User: What surface of the target does this nanobody cover? The target is a RelE/ParE family toxin from a type II toxin-antitoxin system of Runella.

Target sequence: MAKARLTKEAREDLENIFFELSEYSDAYAKDWTDDFFHQMELLEKFPHLGKIVAKMQMKSLREILVGKYNVTYAVSEEDILVLAIRHSSLK

Starting nanobody: EVQLVESGGGLVQPGGSLRLSCTASGMIDRISAMGWYRQAPGNQRELAATIYGDGETRYADSVKGRFTISRDKNTVYLQMNSLKPEDTAVYYCHLIAVTSSGRFREYWGQGTQVTVSS

This is the structural model for those sequences.
């Protein structure tokens, strides 16, 4: 039963992404944001969906892709903490 | 176009065993999780067991020690031992997969009835 939280830095990333996408299309920005929060809901139910980036003791650092953005998050027992949301060069 | 085909449900006496299976087919880039939810009459659908793509498993407290989930490629199995009347439910295969769009999608089977009755 994981709860997803964003660090201050990740919240700023999310806000910046929304504004940048809105410059291209309000509809696209909305679709991406809806997808982001849908993926967060899935991670709350299934914290280990993301690809392992690093694993230590009782924690793992994991990554999912939302559109062209990598979402990096830490899993510690019952909690998910989103650390960063960065544009991916994966094309 | 992803399809889930379930089998293995039925009627069994308390203390008995059943083995459910579910095969996923279609255009799937990566299976991120497969598992089983169950829904008893009058109740909400609840998670019974999940196996992640890397083999890690998770179980509801009510089935730990009695149910074992396993996966072989696109097929997930649920071995149900020491069955109890409260295990009576429709069991739904559940798949979380990544498609070519790079986003997780959920897929559900049509459900298979498990009835535990003396």
């Amino acid at each position: 039963m994981a709860k997803a939280r964003l660090t201050k830095e990740a919240r700023e990333d999310l806000e910046n992404i929304f504004f940048e996408l809105s410059e291209y299309s309000d509809a696209y920005a909305k679709d991406w944001t809806d997808d982001f929060f849908h993926q967060m809901e899935l991670l709350e139910k299934f914290p280990h969906l993301g690809k392992i980036v690093a694993k230590m003791q009782m924690k793992s650092l994991r990554e999912i892709l939302v559109g062209k953005y990598n979402v990096t998050y830490a899993v510690s027992e019952e909690d998910i903490l989103v650390l960063a949301i960065r544009h991916s060069s994966l094309k | 176009e992803v399809q889930l085909v379930e089998s293995g449900g039925g009627l069994v006496q308390p203390g008995g065993s059943l083995r459910l299976s579910c095969t996923a087919s279609g255009m799937i880039d990566r299976i991120s999780a497969m598992g089983w939810y169950r829904q008893a009459p009058g109740n909400q659908r609840e998670l019974a067991a999940t196996i992640y793509g890397d083999g890690e498993t998770r179980y509801a407290d009510s089935v730990k020690g009695r149910f074992t989930i396993s996966r072989d490629k696109n097929t997930v199995y649920l071995q149900m031992n020491s069955l109890k009347p409260e295990d009576t439910a429709v069991y739904y295969c559940h798949l979380i997969a990544v498609t070519s769009s790079g986003r997780f999608r959920e897929y559900w089977g049509q459900g298979t009835q498990v009835t535990v009755s003396s």

Reply: It covers a helix face bearing Asp35, Gln39, Leu42 and Lys45, a loop with Phe46, His48 and Leu49, and a strand around Ile64. The binder's Tyr37, Thr50, Tyr52, His94 and Ile96 gather around Phe46, while its CDR3 reaches the helix. Numbering runs sequentially along each chain, without an antibody scheme. Every structure and outcome here is computed, and none is measured.

User: What does changing the binder's Arg103 to His do?

Reply: Predicted binding is about the same. Arg103, in CDR3, forms a salt bridge with the target's Asp35. Histidine replaces that with a hydrogen bond and also rests against Gln39, apparently an even trade. The starting design remains the incumbent, the best so far, on which each new design is built.

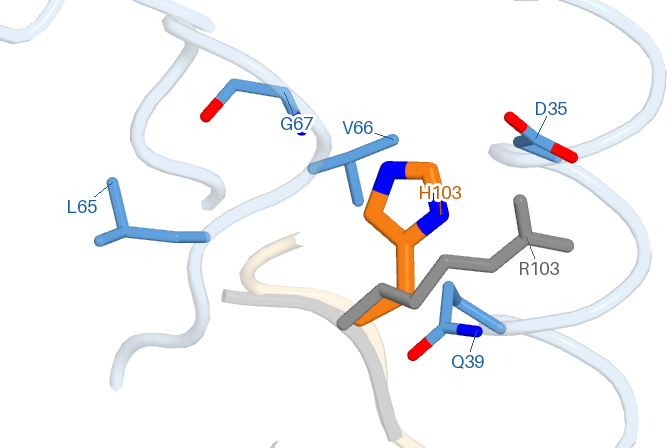
Arg103 to His, with the old side chain gray, the new one orange, and target residues including Asp35 and Gln39 blue. Only one of the repeated predictions is pictured each time, with dashes for its possible hydrogen bonds; the text follows the consensus of the predictions, so the two can differ.

User: And Ile96 to Thr?

Reply: This is predicted to diminish binding sharply. Ile96, in CDR3, lies against the target's Phe46 and Leu49, and with threonine no reliable complex emerges. A smaller, polar side chain probably suits that greasy patch poorly.

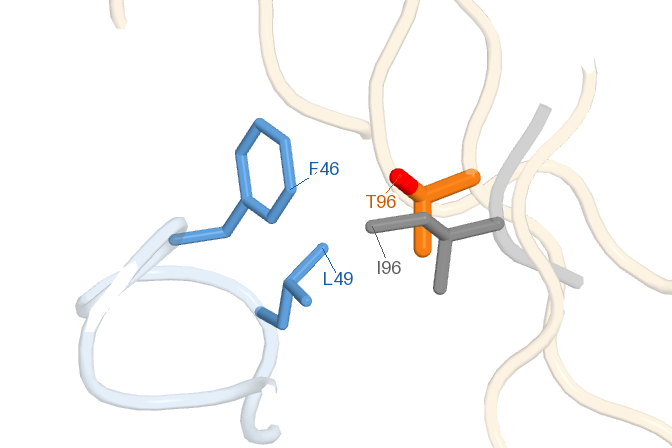
Ile96 to Thr beside the target's Phe46 and Leu49.

User: What about Arg103 to Lys?

Reply: Predicted binding hardly moves, and the incumbent stays. Lysine keeps both the packing and the salt bridge with Asp35, so either positive side chain seems to serve.

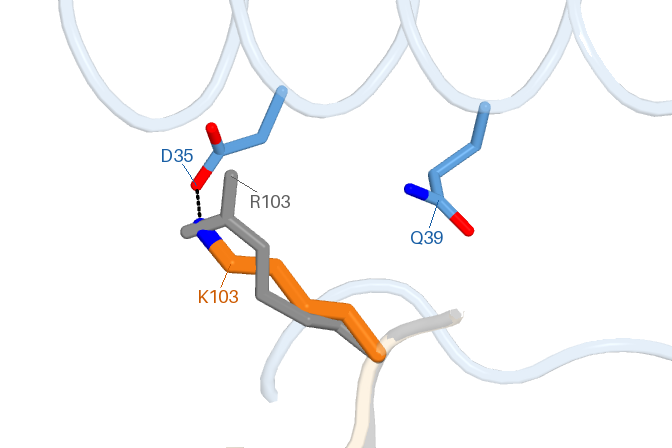
Arg103 to Lys near the target's Asp35 and Gln39.

User: Arg103 to Tyr?

Reply: The substitution is predicted to boost binding, making this design the incumbent. Tyrosine gives up the salt bridge but lies across the target's Asp35, Gln39, Val66 and Gly67. A broad ring spanning helix and strand appears to be worth more than the charge pair.

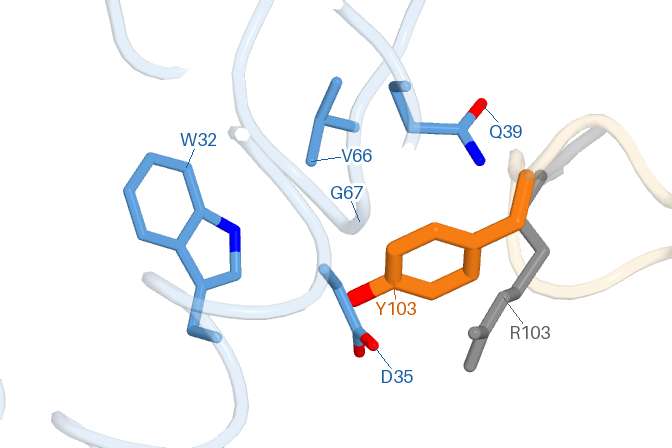
Arg103 to Tyr among the target's Asp35, Gln39, Val66 and Gly67.

User: How about Tyr52 to Asp, Arg58 to Met, Ser101 to Phe and Tyr103 to Leu together?

Reply: Predicted binding is much weaker, and the binder finds no dependable placement. In the incumbent, Tyr52 of CDR2 covers the target's Phe46, His48 and Leu49, Arg58 hydrogen-bonds to the Lys45 backbone, and Ser101 grazes Gly67. Putting a charge in place of Tyr52 is a plausible cause, but the substitutions cannot be separated.

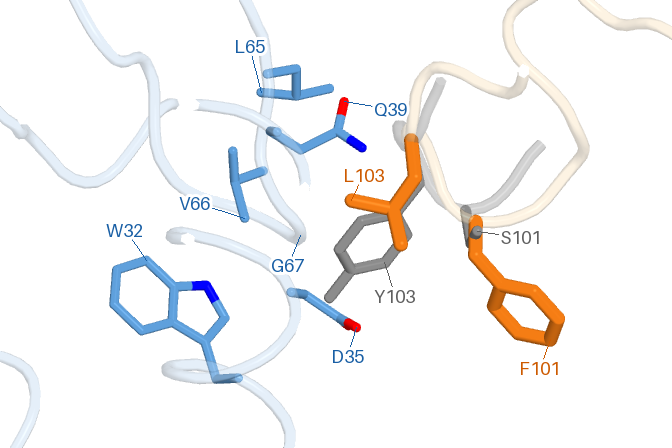
Tyr103 to Leu and Ser101 to Phe near the target's Asp35, Gln39, Val66 and Gly67.

User: Glu56 to Asp, Gly102 to Ile, Tyr103 to Leu and Phe104 to Arg?

Reply: The combination is predicted to diminish binding. Asp56 keeps the hydrogen bond to the target's His48, and both it and the binder's Asp54 gain salt bridges with Arg62. However, Leu103 loses Gly67, Ile102 only brushes it, and Arg104 no longer packs against Gln39 or Leu42. The thinner CDR3 packing may outweigh the new charge pairs.

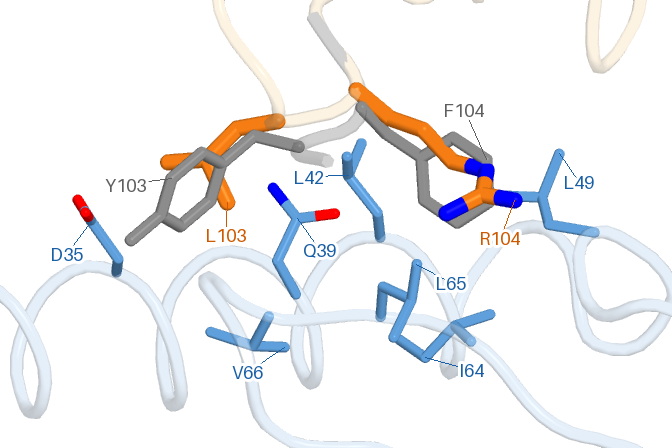
Phe104 to Arg and Tyr103 to Leu near the target's Asp35, Gln39, Leu49 and Ile64.

User: What happens with Ile96 to Leu, Thr99 to Asp, Gly102 to Arg and Tyr103 to Arg?

Reply: Predicted binding falls steeply, leaving no trustworthy structure. Thr99 has no lasting contact to lose, but Ile96 fits against the target's Leu42, Phe46 and Leu49, and Gly102 skirts Leu65 to Gly67. Reshaping one or crowding the other could compound the loss of Tyr103.

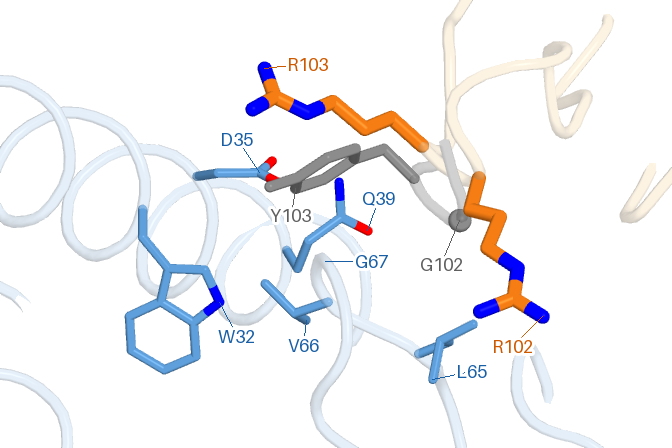
Tyr103 to Arg and Gly102 to Arg near the target's Asp35, Leu65, Val66 and Gly67.

User: Ser32 to Arg, Tyr52 to Phe, His94 to Asn and Tyr103 to Leu?

Reply: Again predicted binding is far weaker, with no settled complex. Tyr52 and His94 both border the target's Phe46, and Ser32, in CDR1, sits just within reach of Leu49. Several parts of the interface change at once, so no single substitution can take the blame.

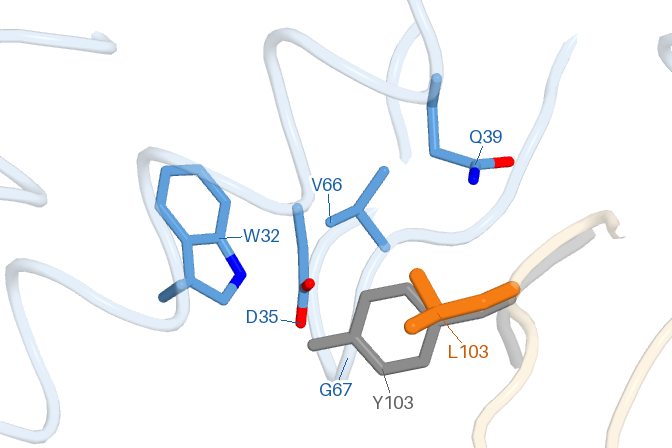
Tyr103 to Leu near the target's Asp35, Gln39, Val66 and Gly67.

User: And Ser32 to Phe alone?

Reply: That is predicted to diminish binding greatly. The serine only grazes the target's Leu49, yet with phenylalanine there is no credible placement. There may be too little room beside this loop for a ring.

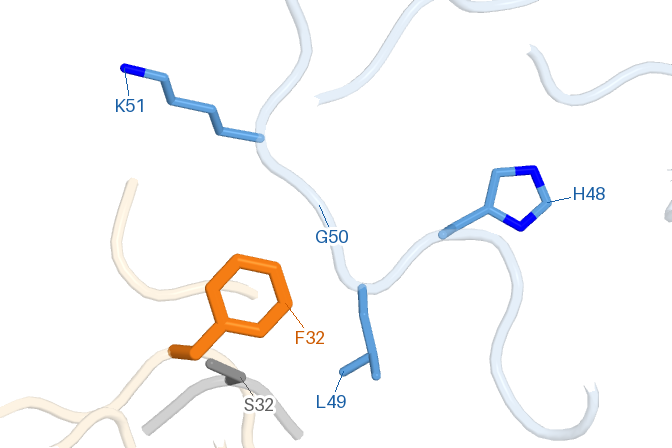
Ser32 to Phe beside the target's loop from His48 to Lys51.

User: Glu56 to Asp, Ile96 to Val, Tyr103 to Arg and Phe104 to Tyr?

Reply: Predicted binding is much weaker. Asp56 holds on to the target's His48, and the binder's Asp54 reaches Ile52 and Arg62. But Val96 loses Leu42, Arg103 retreats to Asp35 alone, and Tyr104 loses Leu42 and the backbone hydrogen bond to Gln39. Together these suggest a looser hold on the helix.

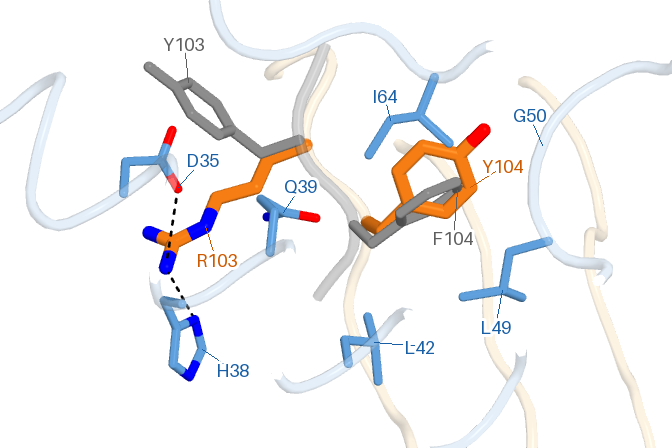
Phe104 to Tyr and Tyr103 to Arg near the target's Asp35, Gln39, Leu42 and Leu49.

User: Ser32 to Asn, Glu56 to Ile, Arg58 to Glu and Val98 to Leu?

Reply: Predicted binding is stronger, and all four pass into the new incumbent. Asn32 hydrogen-bonds to the backbone of the target's Leu49, Ile56 packs against His48 without the old hydrogen bond, Glu58 gives up the bond to Lys45, and Leu98 now brushes Leu65. Elsewhere, the binder's Asp54 pairs with Arg62 and Gly102 bonds backbone to backbone with Gly67, while Phe104 stops packing against Gln39. The credit belongs to the set.

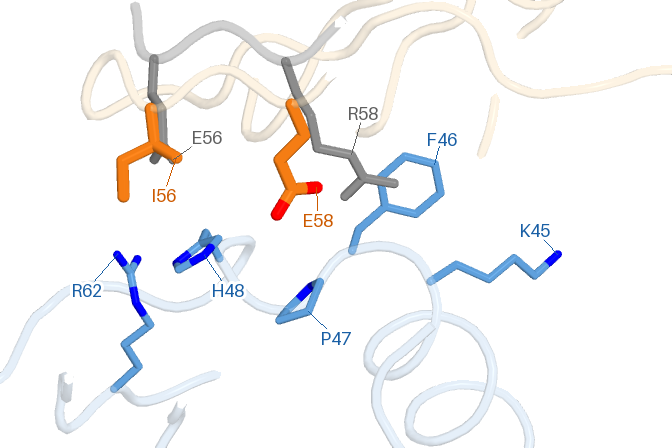
Arg58 to Glu and Glu56 to Ile near the target's Lys45, Pro47, His48 and Arg62.

User: What does Asp54 to Phe do?

Reply: It is predicted to diminish binding severely, and no reliable complex forms. Phenylalanine cannot make the salt bridge from CDR2 to the target's Arg62, and its bulk may also be hard to accommodate.

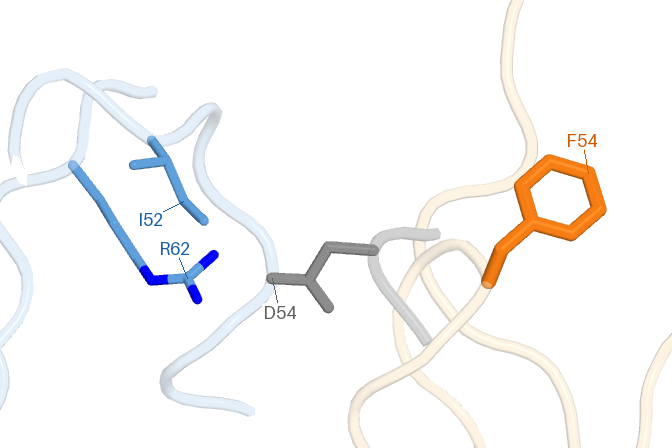
Asp54 to Phe, laid onto the incumbent's pose, near the target's Ile52 and Arg62.

User: Asp54 to Glu, Ile56 to Asn, Glu58 to Arg and Tyr103 to Lys?

Reply: Predicted binding drops a long way. Glu54 keeps the bridge to the target's Arg62, Asn56 hydrogen-bonds to His48, and Arg58 regains the Lys45 backbone. Lys103, though, touches only Asp35, the Gly102 bond to Gly67 disappears, and the binder's Leu47 leaves Phe46. The added polar contacts seem unable to compensate.

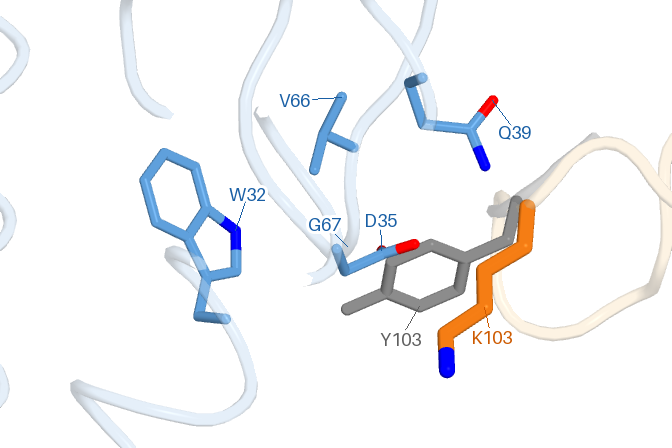
Tyr103 to Lys near the target's Asp35, Gln39, Val66 and Gly67.

User: Tyr103 to Pro?

Reply: Predicted binding is far weaker. Proline still touches the target's Asp35 and Gln39 but misses Val66 and Gly67. The Gly102 backbone bond goes too, and Ile96 and Phe104 both leave Leu42, suggesting that proline's rigid backbone distorts CDR3.

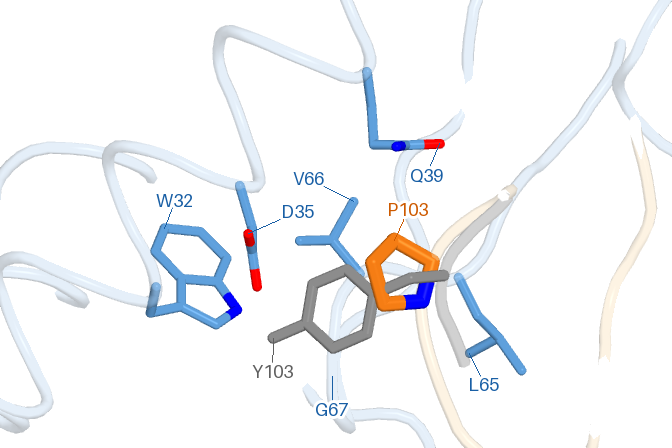
Tyr103 to Pro near the target's Asp35, Gln39, Val66 and Gly67.

User: Tyr52 to Asn, Ile56 to Ser, Gly102 to Tyr and Phe104 to Ser?

Reply: These are predicted to diminish binding heavily. Asn52 merely skims the target's His48, Ser56 loses steady contact, and the binder's Leu47 and Thr50 leave Phe46. Tyr102 keeps the backbone bond to Gly67, while Ser104 retains only the one to Gln39. So much lost packing probably outweighs a new salt bridge from the binder's Glu106 to Lys45.

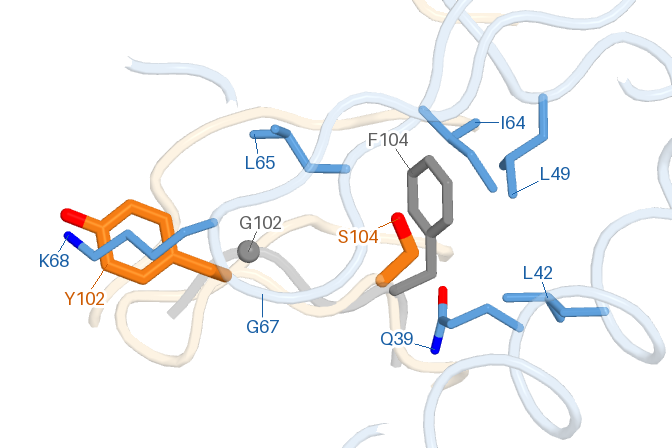
Phe104 to Ser and Gly102 to Tyr near the target's Gln39, Leu49, Ile64 and Gly67.

User: And Gly102 to Tyr by itself?

Reply: Predicted binding is weaker. Tyrosine gains packing against the target's Leu65 but loses the backbone bond to Gly67. That bond survives with tyrosine in the previous design, so glycine may favor it without being required.

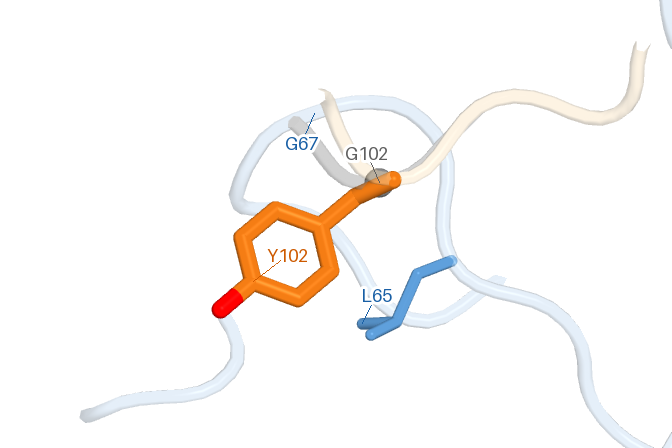
Gly102 to Tyr beside the target's Leu65 and Gly67.

User: Phe104 to Asn?

Reply: This is predicted to boost binding, and it becomes the incumbent. Asn104 keeps the backbone bond to the target's Gln39 and the contact with Leu49, but gives up Leu42 and Ile64. Tyr103 gains a hydrogen bond to Asp35, and Asn32 trades its bond to Leu49 for packing. The smaller residue may let CDR3 settle better, though the contacts do not fully explain the gain.

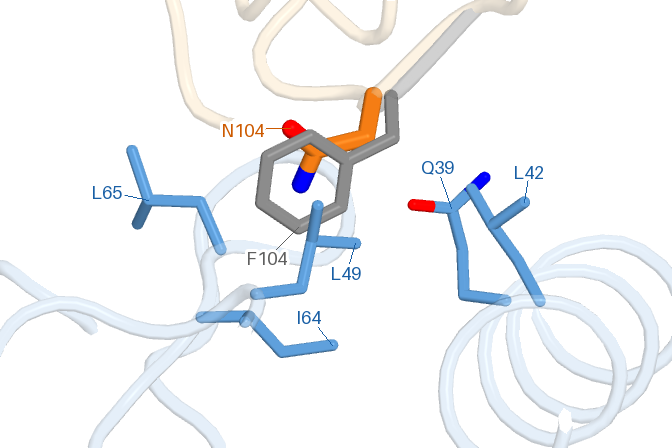
Phe104 to Asn among the target's Gln39, Leu42, Leu49 and Ile64.

User: Thr50 to Val?

Reply: Predicted binding is essentially unchanged, so Thr50 stays. These similarly shaped side chains both rest against the target's Phe46 from CDR2, implying that the hydroxyl matters little.

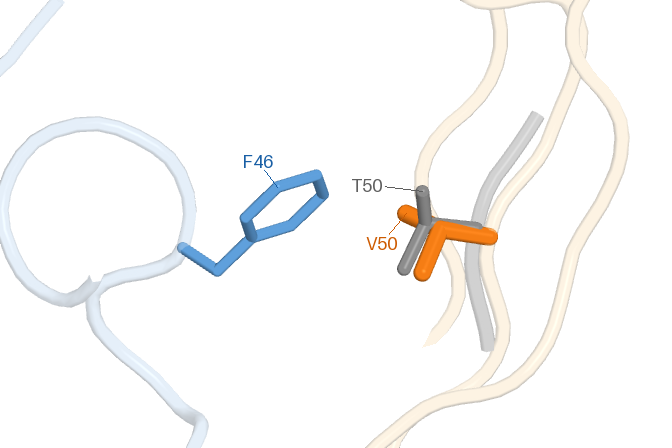
Thr50 to Val beside the target's Phe46.

User: Asn32 to Ile?

Reply: Predicted binding is much weaker. Isoleucine still meets the target's Leu49, but the binder's Tyr52 loses that residue and Tyr37 loses Phe46. Despite new polar contacts from Asn104 to Gln39 and Glu106 to Lys45, the branched side chain seems to unsettle the central packing.

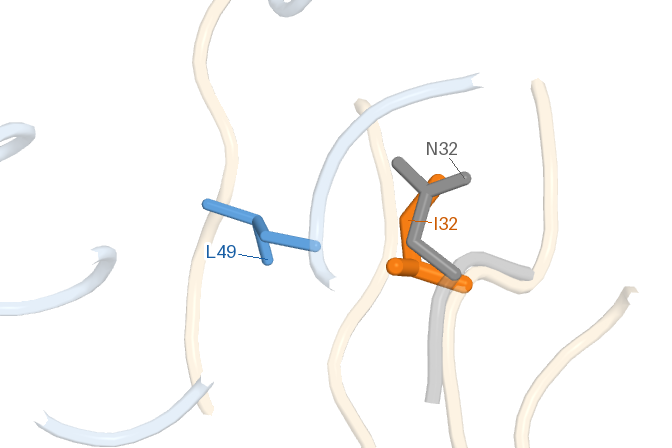
Asn32 to Ile beside the target's Leu49.

User: Which design is best overall?

Reply: It is the one carrying Ser32 to Asn, Glu56 to Ile, Arg58 to Glu, Val98 to Leu, Arg103 to Tyr and Phe104 to Asn. Its predicted binding is far stronger than the starting design's, and its interface is modelled with confidence.

Final sequence: EVQLVESGGGLVQPGGSLRLSCTASGMIDRINAMGWYRQAPGNQRELAATIYGDGITEYADSVKGRFTISRDKNTVYLQMNSLKPEDTAVYYCHLIALTSSGYNREYWGQGTQVTVSS

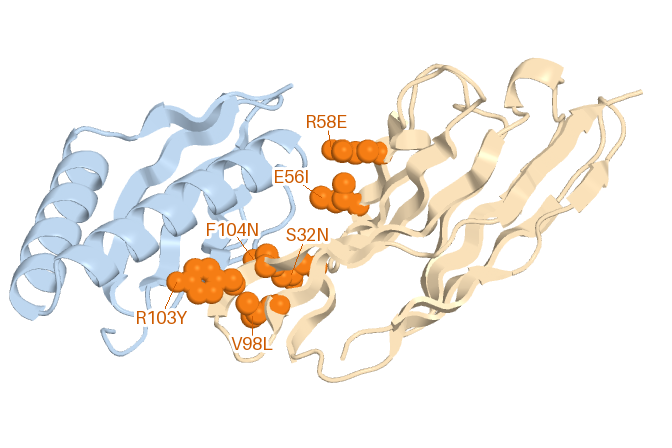
The whole final complex, with the target pale blue, the binder pale orange and side chains that differ from the start as orange spheres.

User: What does this target want from a binder?

Reply: The predictions favor close packing around the target's Phe46 and Leu49, supplied by the binder's Tyr37, Tyr52, His94 and Ile96, with threonine or valine at 50. In CDR3 they favor Tyr103 spanning Asp35 to Gly67, glycine at 102, and asparagine over phenylalanine at 104, whose backbone bonds to Gln39. At the edge they favor Asp54 opposite Arg62 and a small polar residue at 32. Ile56, Glu58 and Leu98 have support only as part of a group.

They argue against threonine at 96, bulky or greasy residues at 32, rings at 54 or 102, and proline at 103. Extra salt bridges do not rescue predicted binding in the designs that lose packing.